Biochemist: An arginine on the target meets both an acidic side chain and the loop backbone of our nanobody. The target is a HigA family addiction module antidote protein from an unclassified Methylobacterium.

Its sequence is: MPIMSYRLQNPGHPGGYVLRNVIEPRDLTVMDAASLLDVPRQALFDFLNEKVPLTAELAFRIETVFGIEMETLMDMQTQFDIAEARKQFQPLRTELAAKARAPMPGSAQQPADIPMRTVVRRSSALA

The starting nanobody, our first template, is: QVQLQESGGGLVQAGGSLRLSCAASGNISDLEIVGWYRQAPGKERELVASITSTRKIDYADSVKGRFTISRDNAKNTVYLQMNSLKPEDTAVYYCAAISPSSDSTDYGSPEAYDYWGQGTQVTVSS

In silico complex, binder last:
Amino acid sequence: MPIMSYRLQNPGHPGGYVLRNVIEPRDLTVMDAASLLDVPRQALFDFLNEKVPLTAELAFRIETVFGIEMETLMDMQTQFDIAEARKQFQPLRTELAAKARAPMPGSAQQPADIPMRTVVRRSSALA
Amino acid sequence: QVQLQESGGGLVQAGGSLRLSCAASGNISDLEIVGWYRQAPGKERELVASITSTRKIDYADSVKGRFTISRDNAKNTVYLQMNSLKPEDTAVYYCAAISPSSDSTDYGSPEAYDYWGQGTQVTVSS
Repeated sequence: MPIMSYRLQNPGHPGGYVLRNVIEPRDLTVMDAASLLDVPRQALFDFLNEKVPLTAELAFRIETVFGIEMETLMDMQTQFDIAEARKQFQPLRTELAAKARAPMPGSAQQPADIPMRTVVRRSSALA
Repeated sequence: QVQLQESGGGLVQAGGSLRLSCAASGNISDLEIVGWYRQAPGKERELVASITSTRKIDYADSVKGRFTISRDNAKNTVYLQMNSLKPEDTAVYYCAAISPSSDSTDYGSPEAYDYWGQGTQVTVSS
């Protein structure tokens, strides 16, 4: 079962949103749009084809030239990033949950007959 | 480096139809413009139709209303549906493409196209 029952909304990559709602209705080529935005043709192509994330600078340029709110575009990128991260790091969730339930190192159970002080943990976070 | 391969050409009577296909070695979604050119003997190549990555379509006046260009990303192919064919449509048809890394700004000109197929012959008899 797909979980695509969004109200508005297609939280996909903002590049596709700009392509469908800004570029296509204006009958623009990537060359035309890149000229209007004053950005490299390849960079805009990669963004519209969802190969690279939205930058704040590009969002600003799109707002300035085409009138789509910068906040709207940046929010779409954020939602896209969250969704991708959840898929990418799903296996990590299981690993981290297991660690959160496990006893901390250095506080291992001791033999019942011999109480011992907790060993001071040494961190090797130093270089 | 993209390689383009045309297919679908052949001999057809006037008034008939053919569908040309252009398959790319990579993803056609990575090409900024894909177009069809044709060249009749003794003539220069002329643009027939083009479709961009933004789905902007252009047709030569001589084919408007008879030819339709389309893109099928799932099949990685650009098509040229040619209906109501006339003897003057007889030519070698070439698929051509422009990558987004191209410096060209005149995509109506054949010199702007970075990649070309080998061509497929279309012959329309009376």

How do they fit together?

Structural biologist: Every structure and every effect of a substitution here is computed rather than measured. Numbering runs sequentially along each chain, with no antibody scheme. That arginine, target Arg41, forms a salt bridge with binder Glu32 in CDR1 and hydrogen bonds with the CDR3 backbone. Binder Pro100 rests against target Gln42 and Phe45, while Thr54 in CDR2 nestles among target Leu19, Ile23, Thr29 and Val30.

Biochemist: Does L31Y+S102Y+S104A push affinity up or down?

Structural biologist: Down sharply, by prediction. In the template, binder Leu31 grazes target Phe45, and the backbones of Ser102 and Ser104 hydrogen-bond to target Arg41. The candidate cannot be placed reliably. Its CDR3 may be distorted, but no single substitution can be blamed.

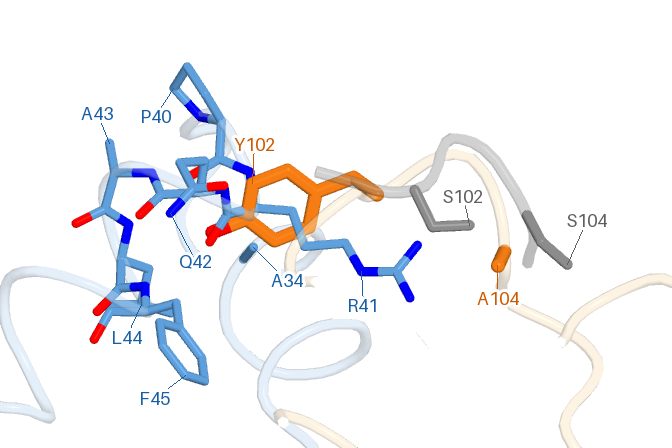
S102Y and S104A overlaid on the template's pose near target Arg41 and Gln42, with old side chains gray, new ones orange and target residues blue. In every panel, a dashed line is a polar contact in that particular model; a bond that most other predictions lack is treated as absent in the text.

Biochemist: What does T52N do to affinity?

Structural biologist: It greatly reduces predicted affinity. Binder Thr52 in CDR2 only brushes target Thr29, yet with asparagine no dependable binding mode emerges. So light a contact doesn't explain so large a loss.

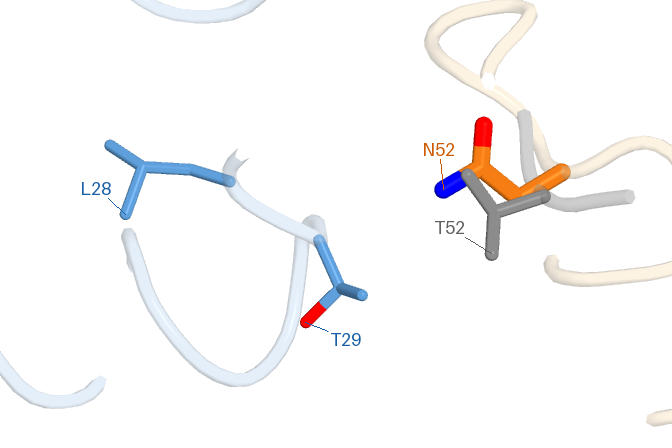
T52N beside target Leu28 and Thr29.

Biochemist: How is binding affected by S101P?

Structural biologist: Negatively, in the prediction. The backbone of binder Ser101 hydrogen-bonds to target Gln42, and the candidate's placement is uncertain. Proline lacks an amide hydrogen and restricts backbone angles, either of which could disturb that bond.

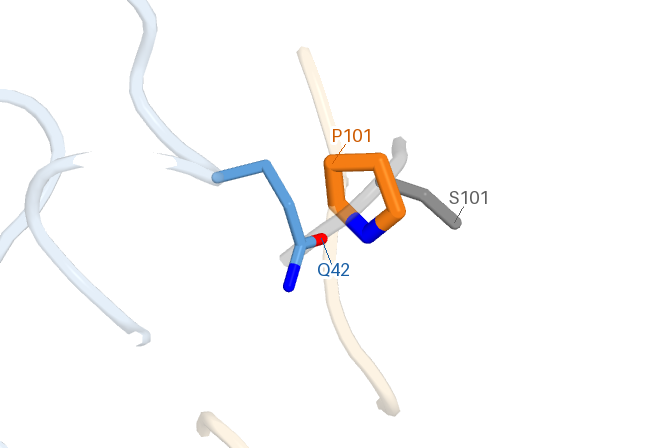
S101P beside target Gln42.

Biochemist: Does E32Y strengthen or weaken the complex?

Structural biologist: It weakens the modelled complex considerably. Binder Glu32 lies against target Val30 and Phe45 while pairing with Arg41. Tyrosine gives no convincing arrangement, plausibly because it removes the negative charge and puts a bulky ring in its place.

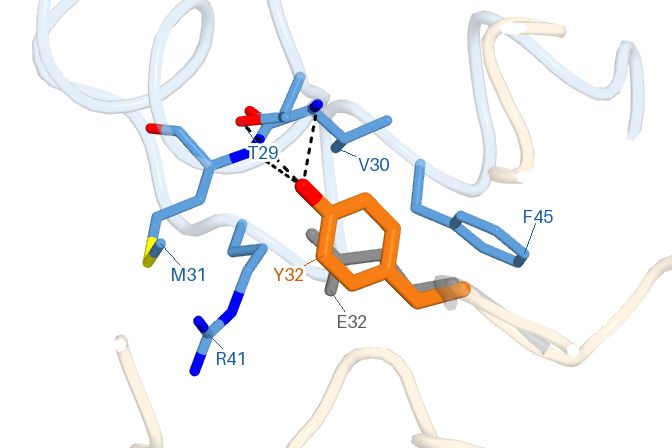
E32Y among target Val30, Arg41 and Phe45.

Biochemist: Does D103L sacrifice binding strength?

Structural biologist: Yes, a great deal of predicted strength. Binder Asp103 in CDR3 only skims target Arg41, and the leucine candidate has no trustworthy placement. Aspartate might shape the loop or attract the arginine from a distance, but the contacts don't settle it.

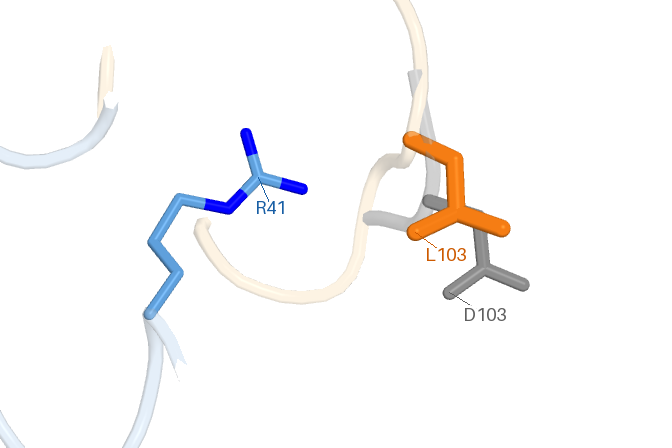
D103L near target Arg41.

Biochemist: Which way does L31V push affinity?

Structural biologist: Down, as computed. Leucine and valine at this CDR1 position both make glancing contact with target Phe45, so the contacts offer no explanation. The starting nanobody remains the template.

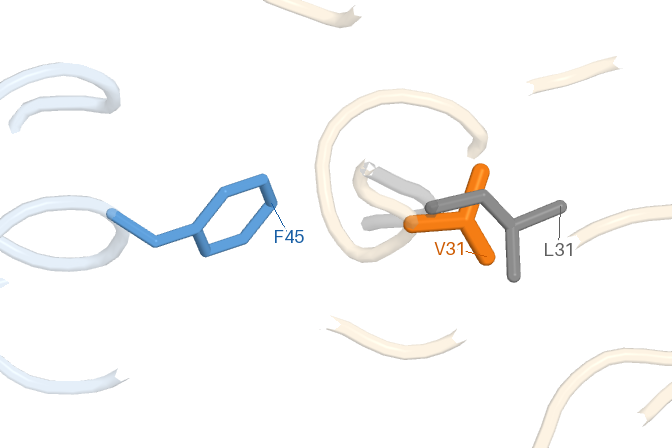
L31V near target Phe45.

Biochemist: What does I33V do to affinity?

Structural biologist: It raises predicted affinity, and this candidate becomes the template. Neither residue at this CDR1 position touches the target consistently, and neighboring binder Glu32 actually loses its packing against target Phe45. Removing a methyl group may help the loop settle, though the contacts don't account for the gain.

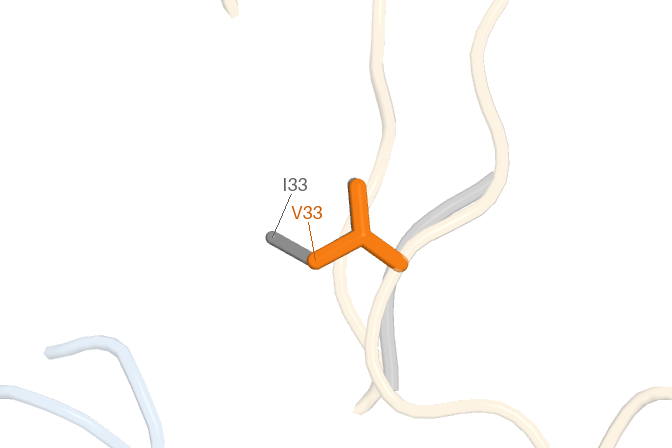
I33V, with no target residue close enough to draw.

Biochemist: How is binding affected by T54Y+P100A+Y107F?

Structural biologist: Very negatively, by prediction. In the template, binder Thr54 fits against target Leu19, Ile23 and Thr29 and hydrogen-bonds to the Leu28 backbone. Binder Pro100 covers target Gln42 and Phe45, and Tyr107 lies on target Thr29 and Met31. The candidate finds no reliable fit. Crowding at position 54 is plausible, but three contact points change together.

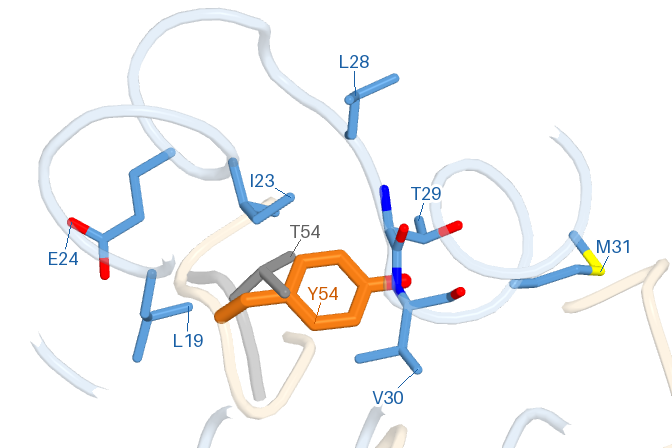
T54Y overlaid on the template's pose near target Leu19, Ile23, Leu28 and Thr29.

Biochemist: Does T52L+S53Y+S104L strengthen or weaken the complex?

Structural biologist: It is expected to weaken it severely. Binder Thr52 brushes target Thr29, Ser53 sits against target Phe45, and the Ser104 backbone bonds to target Arg41. The new contacts are too uncertain to describe. Replacing two small serines with large side chains may overfill the interface, though the effects cannot be separated.

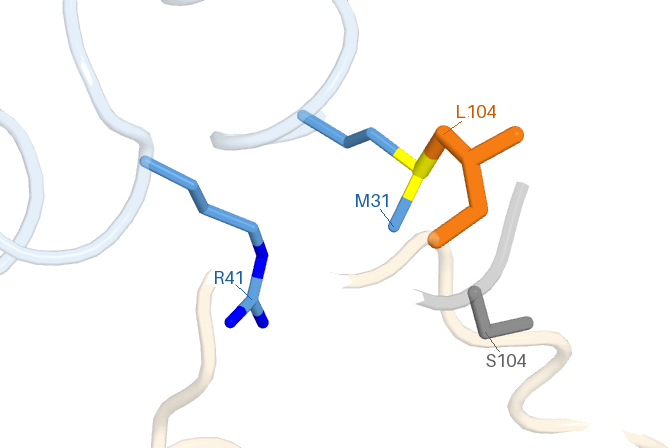
S104L near target Met31 and Arg41.

Biochemist: Does T52Y+S99L+Y107E sacrifice binding strength?

Structural biologist: No, predicted strength improves, and all three join I33V in the template. Binder Tyr52 packs against target Thr29, which threonine hardly reaches. Binder Leu99 grazes target Arg41, whereas serine has no lasting contact. Binder Glu107 keeps the old tyrosine's contact with target Met31 but gives up Thr29.

Elsewhere, binder Glu32 regains target Phe45 and Thr54 adds packing with target Leu28, while binder Lys56 loses its salt bridge and hydrogen bond to target Asp27. The ring at 52 may take over Thr29 while the acid at 107 suits the nearby arginine, but neither is tested alone.

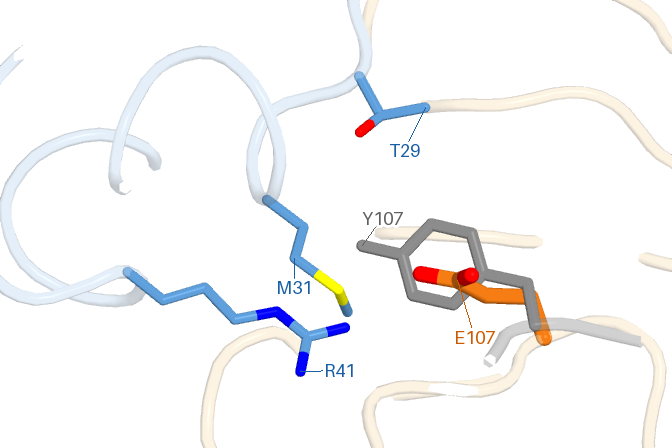
Y107E beside target Thr29, Met31 and Arg41.

Biochemist: Does Y52N+P100Q+E107D move affinity up or down?

Structural biologist: Far down, in the prediction. The template's Tyr52 leans on target Thr29, its Pro100 on target Gln42 and Phase45, and its Glu107 on target Met31. The candidate has no credible docking. Asparagine at 52 also fares badly alone in the starting nanobody, but losing proline's rigidity or shortening the acid could contribute.

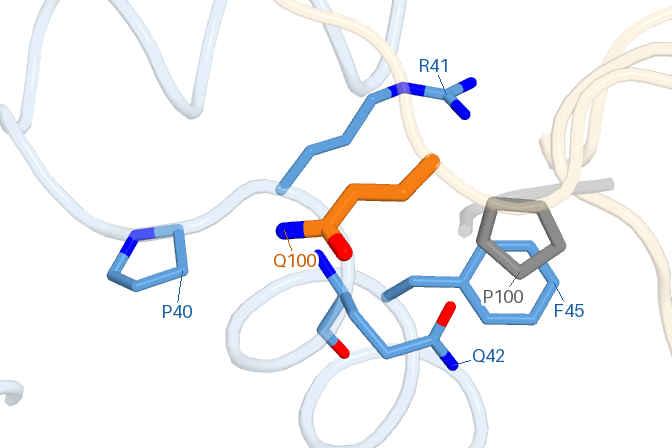
P100Q near target Arg41, Gln42 and Phe45.

Biochemist: What does S53A+I98W+P100A do to affinity?

Structural biologist: It reduces computed affinity steeply. Binder Ala53 only skims target Phe45, where serine packs. Binder Ala100 keeps Phe45 but loses proline's contact with target Gln42, and Trp98, like isoleucine, hardly reaches target Arg41. Binder Glu107 also lets go of target Met31, although the Ser29 backbone gains a hydrogen bond to target Asn49. Thinner packing along that helix may outweigh the new bond.

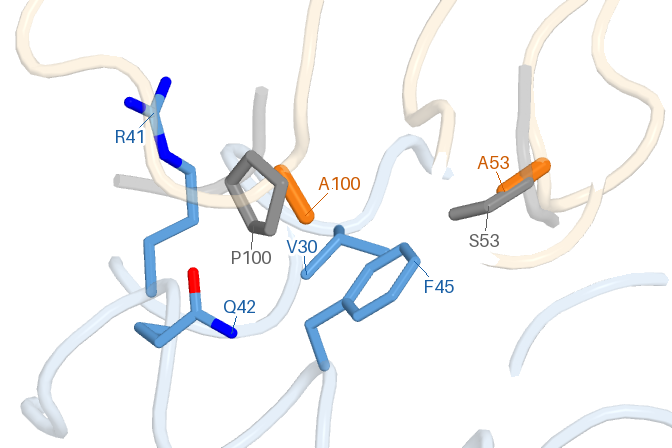
P100A and S53A near target Val30, Arg41, Gln42 and Phe45.

Biochemist: How is binding affected by S29G+L99A+P100K?

Structural biologist: Very negatively, as modelled. Binder Ser29 in CDR1 lightly touches target Phe45 and Asn49, Leu99 grazes target Arg41, and Pro100 rests on target Gln42 and Phe45. The candidate's position is unresolved. Lysine could be repelled by the arginine, and both loops could loosen, but the causes are entangled.

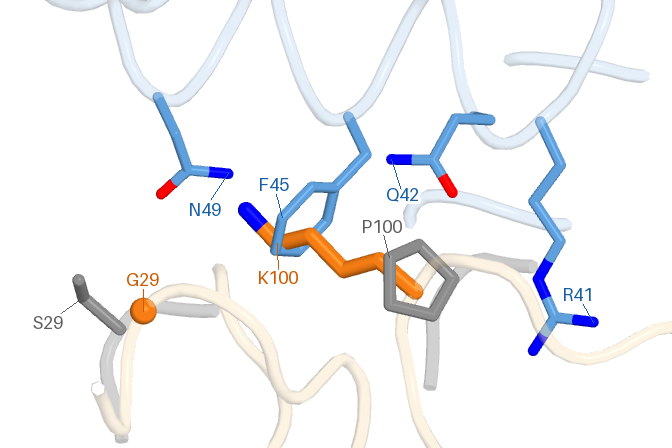
P100K and S29G overlaid on the template's pose near target Arg41, Gln42, Phe45 and Asn49.

Biochemist: Does E32D strengthen or weaken the complex?

Structural biologist: It strengthens the predicted complex and enters the template. Binder Asp32 keeps the salt bridge to target Arg41 and the packing against Val30 and Phe45. It gives up glutamate's packing against Arg41 and hydrogen bond to the target Met31 backbone. Meanwhile, binder Pro100 gains a backbone-to-backbone hydrogen bond with target Gln42, and Ser104 loses its bond to target Arg41. The shorter acid may preserve the charge pair while letting CDR3 seat better.

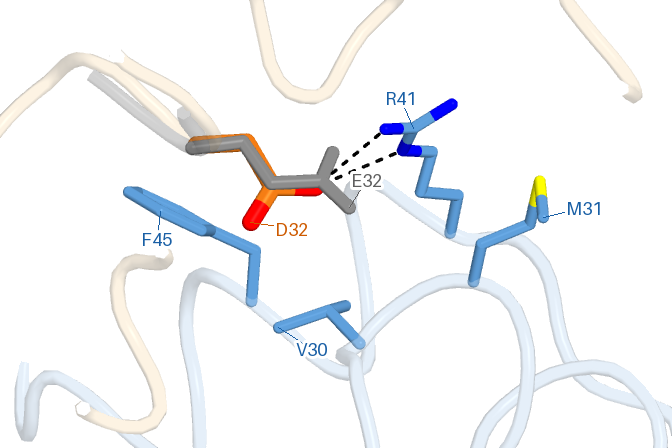
E32D among target Val30, Met31, Arg41 and Phe45.

Biochemist: Does S29K+Y52R+I98V sacrifice binding strength?

Structural biologist: Yes, predicted strength falls. Binder Lys29 still grazes target Phe45 and Asn49 but no longer Lys51. Binder Arg52 keeps the packing against target Thr29, and Val98 stays marginal to target Arg41. Binder Lys56 recovers its salt bridge with target Asp27, while Pro100 loses its backbone bond to target Gln42. That loss, or the added positive charge, could be responsible.

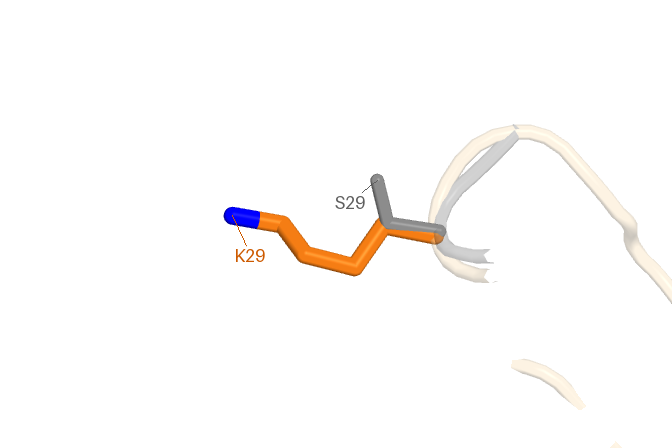
S29K, with no target residue close enough to draw.

Biochemist: Which design comes out best overall?

Structural biologist: The template carrying E32D+I33V+T52Y+S99L+Y107E. It is predicted to bind far better than the starting nanobody, with a confidently modelled interface in which binder Glu107 also forms a salt bridge with target Arg41.

Its sequence is: QVQLQESGGGLVQAGGSLRLSCAASGNISDLDVVGWYRQAPGKERELVASIYSTRKIDYADSVKGRFTISRDNAKNTVYLQMNSLKPEDTAVYYCAAILPSSDSTDEGSPEAYDYWGQGTQVTVSS

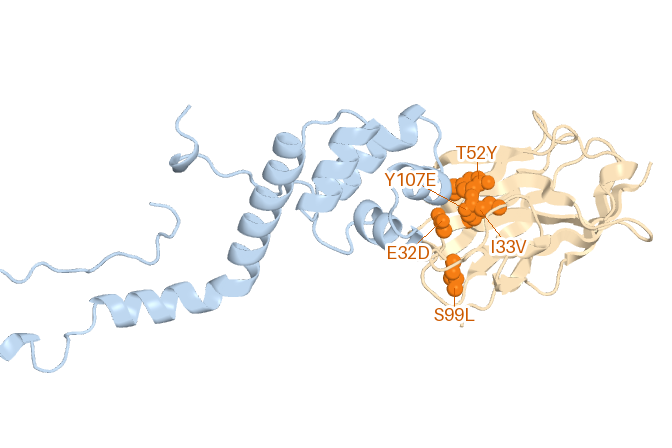
The whole final complex, with the target pale blue, the binder pale orange and side chains that differ from the start as orange spheres.

Biochemist: So what does this target want from a binder?

Structural biologist: The predictions favor acids around target Arg41, with aspartate at binder position 32 and glutamate at 107. They favor compact residues against target Gln42 and Phe45, namely binder Ser53, Pro100 and Ser101, the last two offering backbone hydrogen bonds. Binder Thr54 fills the hydrophobic patch around target Leu19 and Ile23, Tyr52 covers target Thr29, and Asp30 pairs with target Lys51. Binder Val33 helps without steady contact. Support for Tyr52, Leu99 and Glu107 comes only as a group.

On the binder, the predictions argue against tyrosine at 32, asparagine at 52, proline at 101, leucine at 103 and valine at 31. Every candidate that replaces Pro100 or puts tyrosine at 53, 54 or 102 also fares much worse, though always alongside other substitutions. Even a residue that hardly touches this target can be costly to replace.